# A nanobody against a Bacillota carrier domain

The starting design is a nanobody (VHH) that sits against a largely helical patch of a carrier domain-containing protein from Bacillota, using all three CDRs and part of its framework. None of these binders has been made or assayed; structures and outcomes alike are computed.

Target sequence: MNNKLEGIFSGLVPPETLQQIACQYDDIADTNIKELGVDSLAIMELVLRIEESLDIIIDYETFSVEQVATPRLIMNMLASGQVS

Starting design: QVQLQESGGGLVQAGDSLRLSCAASGRTSSIRVVGWFRQAPGKEREFVAGISWSGGRTHYADFVKGRFTISRDNVKNTVYLQMNSLKPEDTAVYYCAAIAPDPDGPPGALKKYWGQGTQVTVSS

Folding the sequences together gives this model.
Amino acid sequence: MNNKLEGIFSGLVPPETLQQIACQYDDIADTNIKELGVDSLAIMELVLRIEESLDIIIDYETFSVEQVATPRLIMNMLASGQVS
Amino acid sequence: QVQLQESGGGLVQAGDSLRLSCAASGRTSSIRVVGWFRQAPGKEREFVAGISWSGGRTHYADFVKGRFTISRDNVKNTVYLQMNSLKPEDTAVYYCAAIAPDPDGPPGALKKYWGQGTQVTVSS
């Protein structure tokens, strides 16, 4: 599961932040991803990676960025196989 | 590796329209998303609009309010930003950005690629 989470963030956050996600998850699990360096374009890619990982389609018209606002929310989505 | 080149900027009057182009070259089939950012003097760079390379799904910053439209020409590997009802506040350097694989990173790593920017100036 941390490997999937690490893969979701790879290239979208600074290397030290990626290390925190992989090795120090509890320290940043509830931090807003924009504070971790994920801008609005990167959020679009992050959602695409989640869709591919779960083999689902997320409806952008009903989707809120708050649904992926933290690593914990993303981890829960990856673990459950469901959006919200 | 991906190269981006913006064009279409210039000096226009308030209320005018302008279309920016972002031509992508290199390994363009690997592009994930493309977007536009802008930076006014003394301000931080801010997101304007983005489009997924496949499927054409779009997202806009709140300040756009339907005045700008992002689109893609699949044949030309070019992303457009149609800017209507321009205001002096829209004056900025507009940058194209793409997210695509990082060939020097671990497997699955992504990188953001930037163009050089194009100046848009809207006079009142």

Numbering runs sequentially along each chain, without an antibody scheme. Residues are the binder's unless labelled as the target's.

In the middle, Val33, Phe37, Phe47 and Ile99 surround target Leu41, while His59 rests on target Met44. Around them, salt bridges join Arg32 to target Glu45 and Glu52, Arg57 to target Glu51, and Lys112 to target Asp39. Each candidate is compared with the parent sequence, meaning the best design so far.

## CDR3 and the rim of the site

The first candidate changes alanine 109 to glutamate and lysine 112 to alanine, and is predicted to behave as a severely compromised binder. Ala112 cannot bridge to target Asp39, and Glu109 only grazes target Gly11. Making the binder more negative beside an acidic surface plausibly hurts.

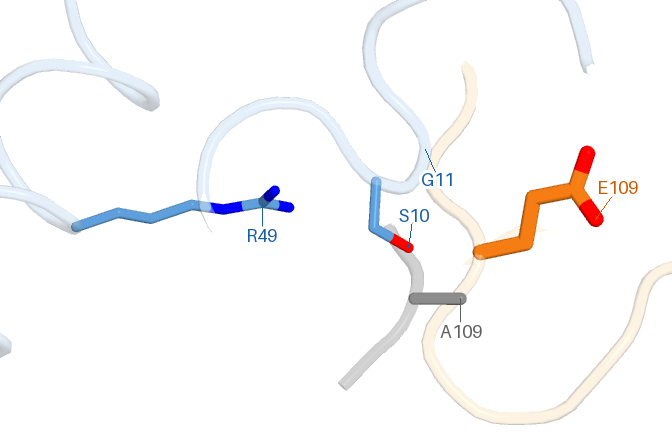
Alanine 109 (gray) to glutamate (orange), with target Ser10, Gly11 and Arg49 in blue. Dashes in these pictures mark polar contacts in a single prediction; a bond that most other predictions lack is treated as absent in the text.

Changing proline 106 to glycine and lysine 112 to arginine is expected to benefit binding. Arg112 keeps the salt bridge to target Asp39 and adds packing against target Leu41. Position 106 has no lasting contact either way, though it could affect loop shape. Both changes enter the parent sequence.

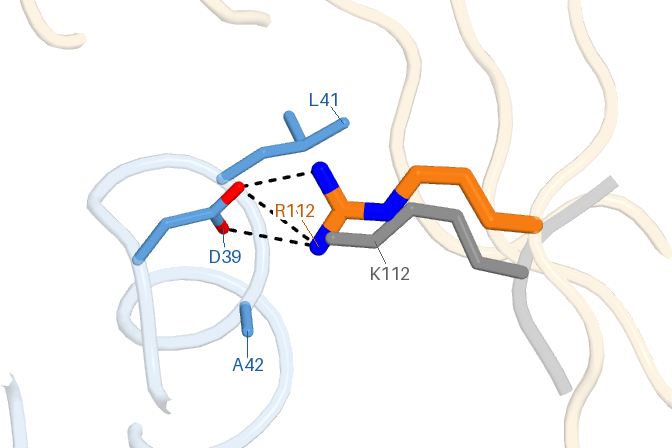
Lysine 112 to arginine, with target Asp39, Leu41 and Ala42.

Relative to the parent sequence, a candidate changing glycine 50 to tryptophan and leucine 110 to glutamine is predicted to bind far worse. Trp50 reaches target Met44 and Val47, but Phe47 loses target Leu41 and Arg57 loses its hydrogen bond to the backbone of target Ile58. Gln110 also gives up target Gly11 and Arg49. The bulky indole may disturb the fit.

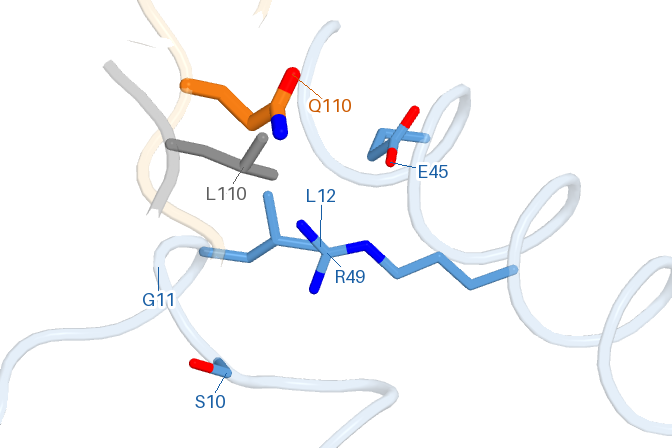
Leucine 110 to glutamine, with target Gly11, Leu12, Glu45 and Arg49.

With valine 34 changed to tryptophan and arginine 112 to lysine, the binder is expected to be much weaker. Lys112 still pairs with target Asp39 but no longer packs against target Leu41. Position 34 hardly meets the target, so tryptophan may be straining the nanobody itself.

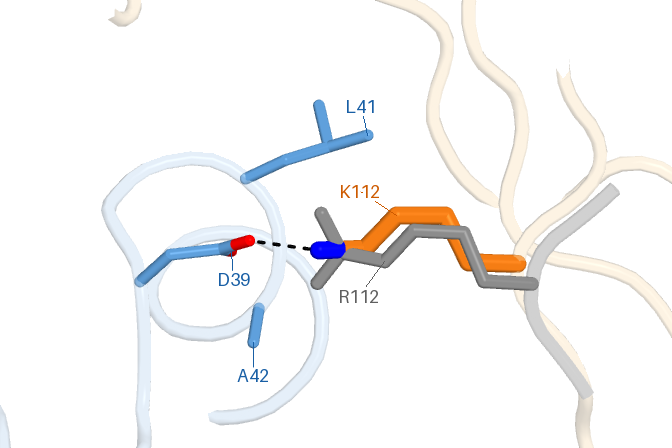
Arginine 112 to lysine, beside target Asp39, Leu41 and Ala42.

For the candidate changing isoleucine 99 to histidine, leucine 110 to threonine and arginine 112 to tyrosine, predicted binding deteriorates. His99 lies against target Leu12 and Glu45, losing isoleucine's nonpolar contacts with target Leu41 and Ala42. Thr110 hydrogen-bonds to target Arg49, and Tyr112 replaces the salt bridge to target Asp39 with a hydrogen bond. Any of these could contribute.

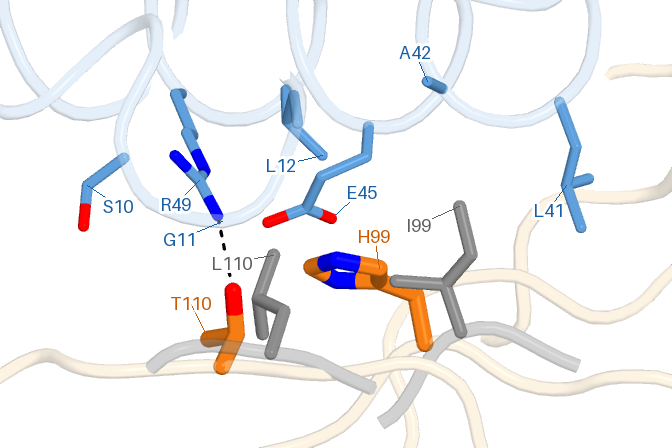
Leucine 110 to threonine and isoleucine 99 to histidine, with target Leu12, Leu41, Glu45 and Arg49.

## CDR2, CDR3 and the central helix

The candidate changing serine 52 to threonine and leucine 110 to threonine is modelled as an improved binder. Position 52 stays against target Leu48, while Thr110 trades leucine's broad packing for a hydrogen bond to target Arg49. A small hydroxyl side chain may suit this charged edge, although the two effects cannot be separated. Both changes carry forward.

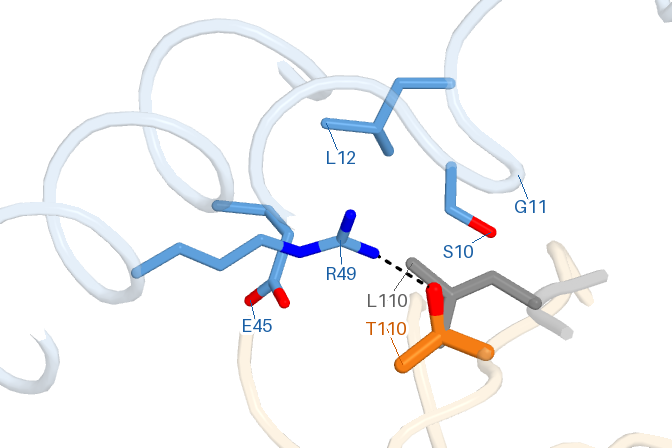
Leucine 110 to threonine, with target Gly11, Leu12, Glu45 and Arg49.

Changing arginine 57 to serine and isoleucine 99 to phenylalanine is predicted to be roughly neutral. Ser57 loses the salt bridge to target Glu51 and the hydrogen bond to target Ile58, while Phe99 adds packing against target Leu12 and Ala42. The gains may offset the losses. The parent sequence stays.

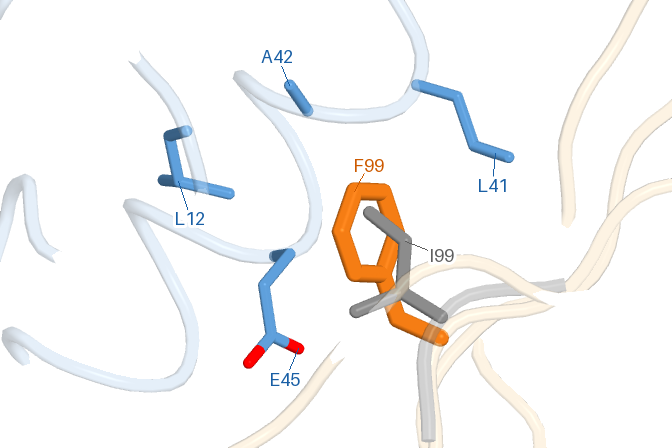
Isoleucine 99 to phenylalanine, with target Leu12, Leu41, Ala42 and Glu45.

Against the parent sequence, a candidate changing threonine 52 and histidine 59 both to methionine is expected to bind about the same. Met52 adds contacts with target Met44, Val47 and Tyr60, and Met59 reaches target Val65. Ordering two flexible side chains may cost what the packing earns. Neither is kept.

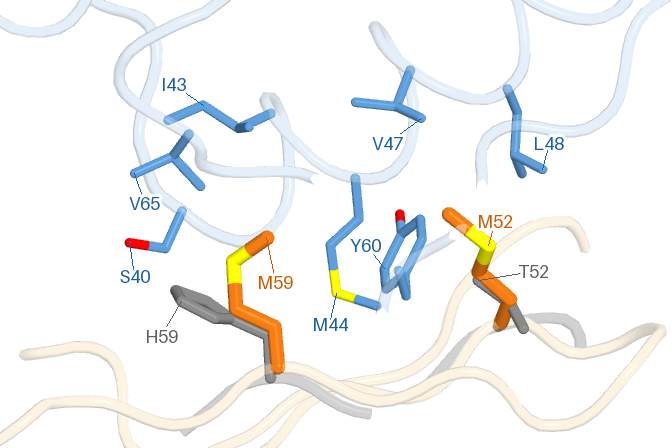
Threonine 52 and histidine 59 to methionine, with target Met44, Val47, Leu48, Tyr60 and Val65.

With serine 54 changed to arginine, proline 101 to aspartate and alanine 109 to serine, the binder is predicted to be stronger. None of these positions holds a stable target contact before or after. Elsewhere, Ile99 regains target Ala42 and Arg112 loses its packing against target Leu41, which does not readily explain the gain. All three changes join the parent sequence.

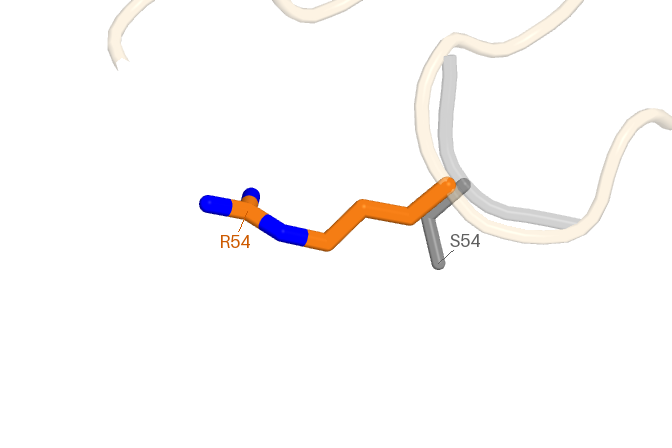
Serine 54 to arginine, with no target residue near enough to draw.

## Around target Leu41 and Asp39

For the candidate changing valine 34 to phenylalanine and isoleucine 99 to leucine, computed binding declines. Phe34, like valine, only brushes target Leu41. Leu99 keeps target Leu41 and Glu45 but loses target Ala42. Either altered branching at 99 or extra bulk at 34 could be responsible.

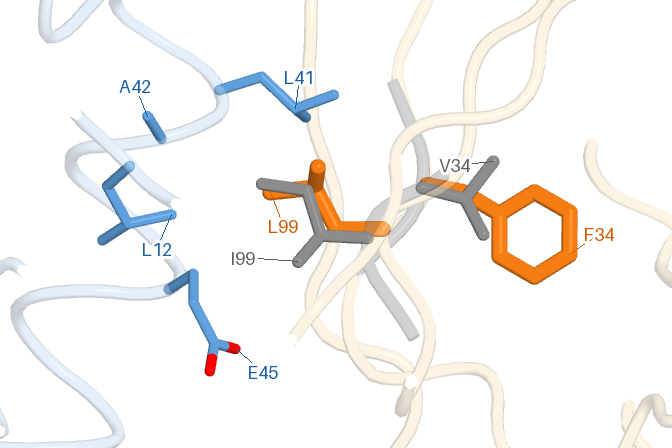
Isoleucine 99 to leucine and valine 34 to phenylalanine, with target Leu41, Ala42 and Glu45.

The candidate changing glycine 50 and threonine 58 both to tyrosine is modelled as a much poorer binder. The rings turn glancing contacts into packing against target Met44 and Tyr60, respectively. However, Val33 loses target Glu45, Phe37 loses target Asp39, and Phe47 loses target Leu41. The added bulk seems to unseat the existing interface.

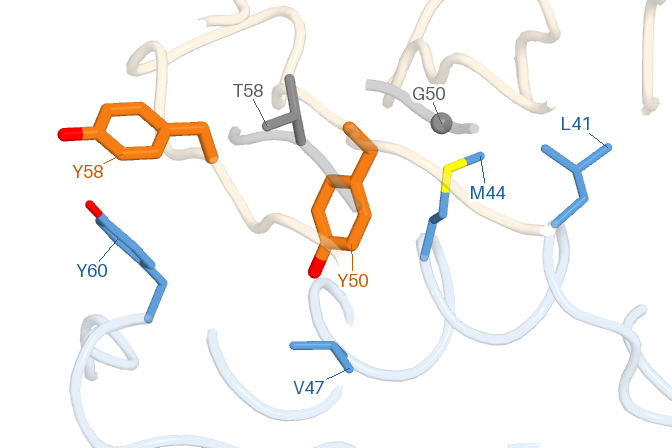
Glycine 50 and threonine 58 to tyrosine, with target Leu41, Met44 and Tyr60.

Changing lysine 111 to leucine and arginine 112 to tyrosine is expected to be detrimental. Neither residue at 111 engages the target. Tyr112 packs against target Asp39 and Leu41 and hydrogen-bonds to the aspartate, but the salt bridge is gone. Removing two positive charges probably weakens attraction to this acidic site.

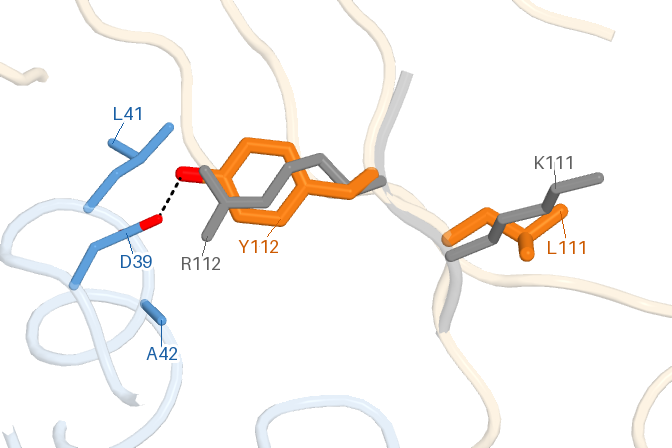
Arginine 112 to tyrosine and lysine 111 to leucine, with target Asp39, Leu41 and Ala42.

Relative to the parent sequence, a candidate changing threonine 110 to leucine and arginine 112 to tyrosine is predicted to bind worse. Leu110 rests on target Glu45 but cannot keep the hydrogen bond to target Arg49. Tyr112 again offers target Asp39 a neutral partner in place of a charged one. Both exchanges may cost polar attraction.

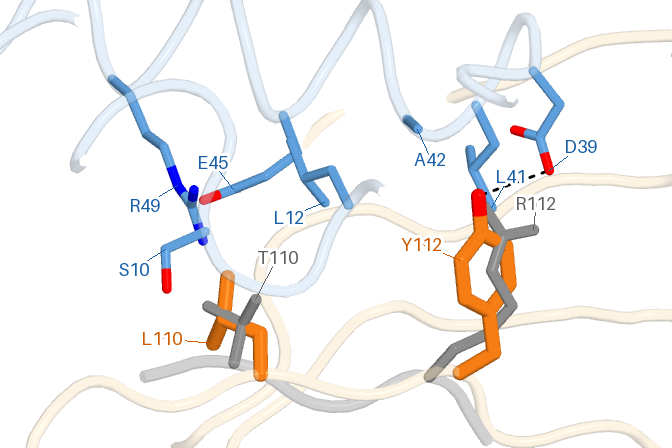
Threonine 110 to leucine and arginine 112 to tyrosine, with target Asp39, Glu45 and Arg49.

## The framework face and its neighbours

With valine 33 changed to histidine, glycine 50 to tyrosine and threonine 52 to isoleucine, the binder is expected to be far weaker. His33 gains a hydrogen bond to target Glu45 but leaves target Leu41. Tyr50 hydrogen-bonds to target Tyr60, and position 52 shifts there from target Leu48. Meanwhile, Phe37 loses target Asp39 and Phe47 loses target Ser40 and Leu41. New hydrogen bonds apparently cannot repay that packing.

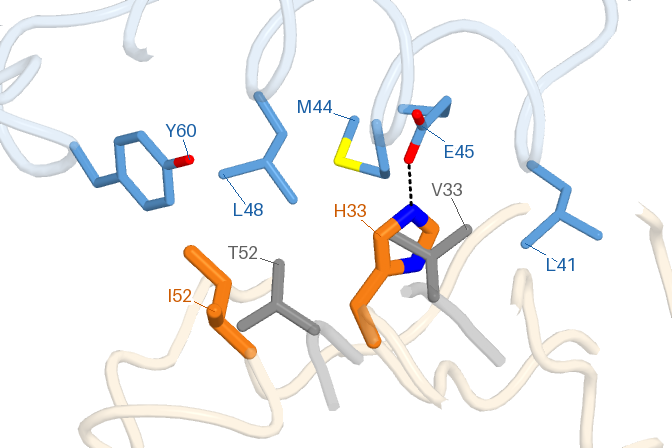
Valine 33 to histidine and threonine 52 to isoleucine, with target Leu41, Glu45, Leu48 and Tyr60.

For the candidate changing isoleucine 99 to leucine and arginine 112 to valine, predicted binding falls sharply. Leu99 again misses target Ala42, and the short, uncharged Val112 cannot pair with target Asp39. Both framework phenylalanines lose contacts and Thr110 loses its hydrogen bond, suggesting a wider disturbance.

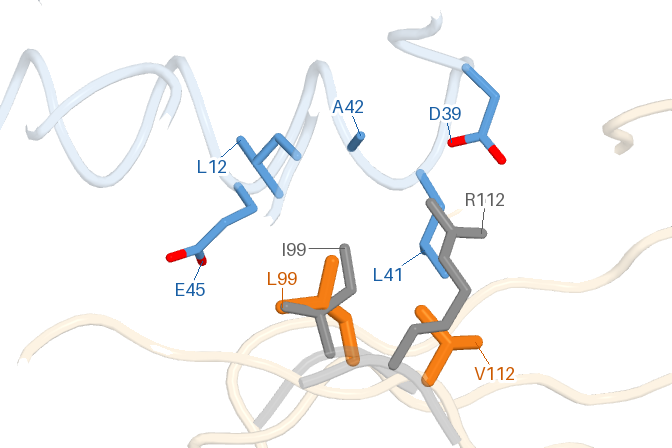
Isoleucine 99 to leucine and arginine 112 to valine, with target Asp39, Leu41 and Ala42.

The candidate changing glycine 50 to aspartate and threonine 58 to leucine is predicted to behave as a heavily impaired binder. Asp50 presses against target Leu41 and Met44, probably an expensive place to bury a charge. Leu58, like threonine, only skims target Tyr60. Once more, Phe37 loses target Asp39 and Phe47 loses target Leu41.

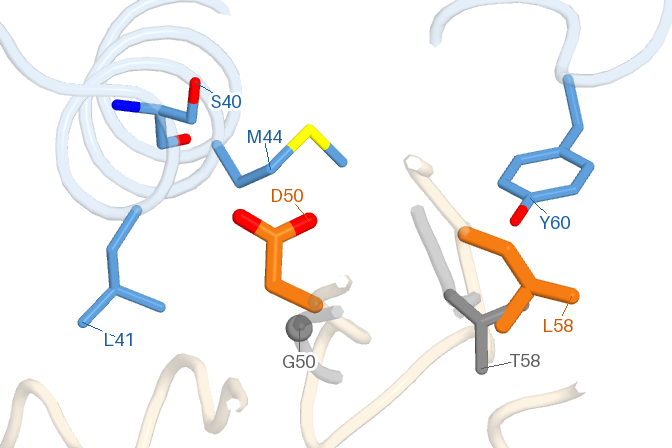
Glycine 50 to aspartate and threonine 58 to leucine, with target Leu41, Met44 and Tyr60.

## The acidic perimeter

Changing arginine 32 to tyrosine, threonine 52 to valine and threonine 110 to serine is expected to be strongly detrimental. Val52 still meets target Leu48, and Ser110 keeps the hydrogen bond to target Arg49. Tyr32 rests against target Glu45 but forfeits the salt bridges to it and to target Glu52, making this change the likeliest cause.

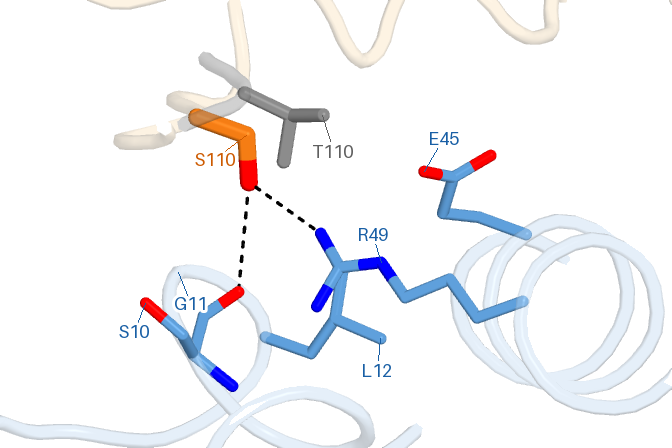
Threonine 110 to serine, with target Leu12, Glu45 and Arg49.

Compared with the parent sequence, a candidate changing valine 34 to methionine, threonine 52 to leucine and arginine 112 to tyrosine is predicted to bind far worse. Met34 remains marginal to the interface, Leu52 swaps target Leu48 for target Met44, and Tyr112 reduces the salt bridge with target Asp39 to a hydrogen bond and packing. The drop exceeds those of the other Tyr112 candidates, suggesting that 34 or 52 contributes.

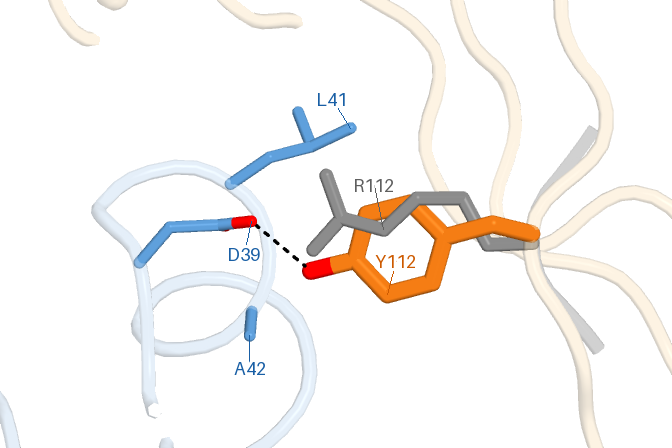
Arginine 112 to tyrosine, with target Asp39, Leu41 and Ala42.

With arginine 57 changed to threonine, alanine 98 to arginine and isoleucine 99 to phenylalanine, the binder is expected to be weaker. Thr57 keeps target Tyr60 but releases target Glu51 and Ile58, while Phe99 adds target Leu12. This resembles the neutral Ser57 and Phe99 candidate, so suspicion falls on Arg98, though its slight contact with target Leu41 offers no explanation.

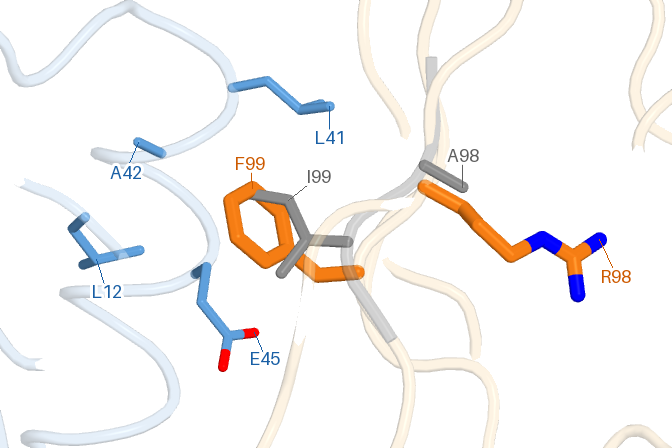
Isoleucine 99 to phenylalanine and alanine 98 to arginine, with target Leu12, Leu41, Ala42 and Glu45.

## The whole interface

The best design carries Thr52, Arg54, Asp101, Gly106, Ser109, Thr110 and Arg112. It is predicted to bind far better than the starting design, and its interface is modelled with confidence.

Final design: QVQLQESGGGLVQAGDSLRLSCAASGRTSSIRVVGWFRQAPGKEREFVAGITWRGGRTHYADFVKGRFTISRDNVKNTVYLQMNSLKPEDTAVYYCAAIADDPDGGPGSTKRYWGQGTQVTVSS

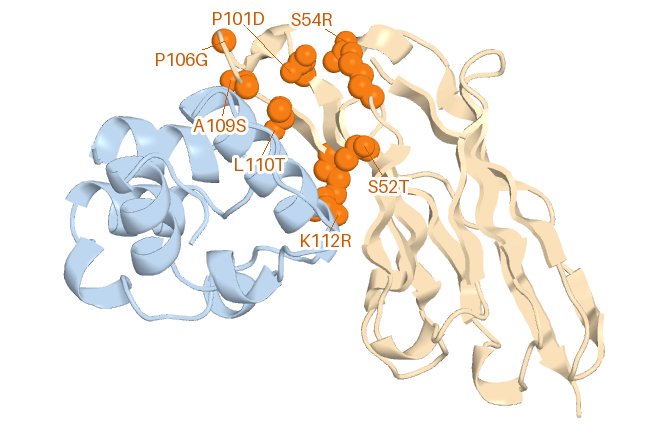
The final complex, with the target pale blue, the binder pale orange and side chains that differ from the start as orange spheres.

The predictions favor a nonpolar centre bordered by positive charge. Val33, Phe37, Phe47 and Ile99 enclose target Leu41, with His59 on target Met44 and Thr52 on target Leu48. Arginines at 32, 57 and 112 meet the target's carboxylates, and a small hydroxyl side chain at 110 hydrogen-bonds to target Arg49. There is some latitude: methionines at 52 and 59 are tolerated together, as is serine at 57 alongside phenylalanine at 99.

Because every candidate combines changes, rules for single positions remain inferences. Still, the predictions favor keeping glycine at 50, where every replacement accompanies lost framework packing, and avoiding residues larger than valine at 34. They also disfavor removing the positive charge at 32 or 112, or adding contacts at the expense of the fit around target Leu41.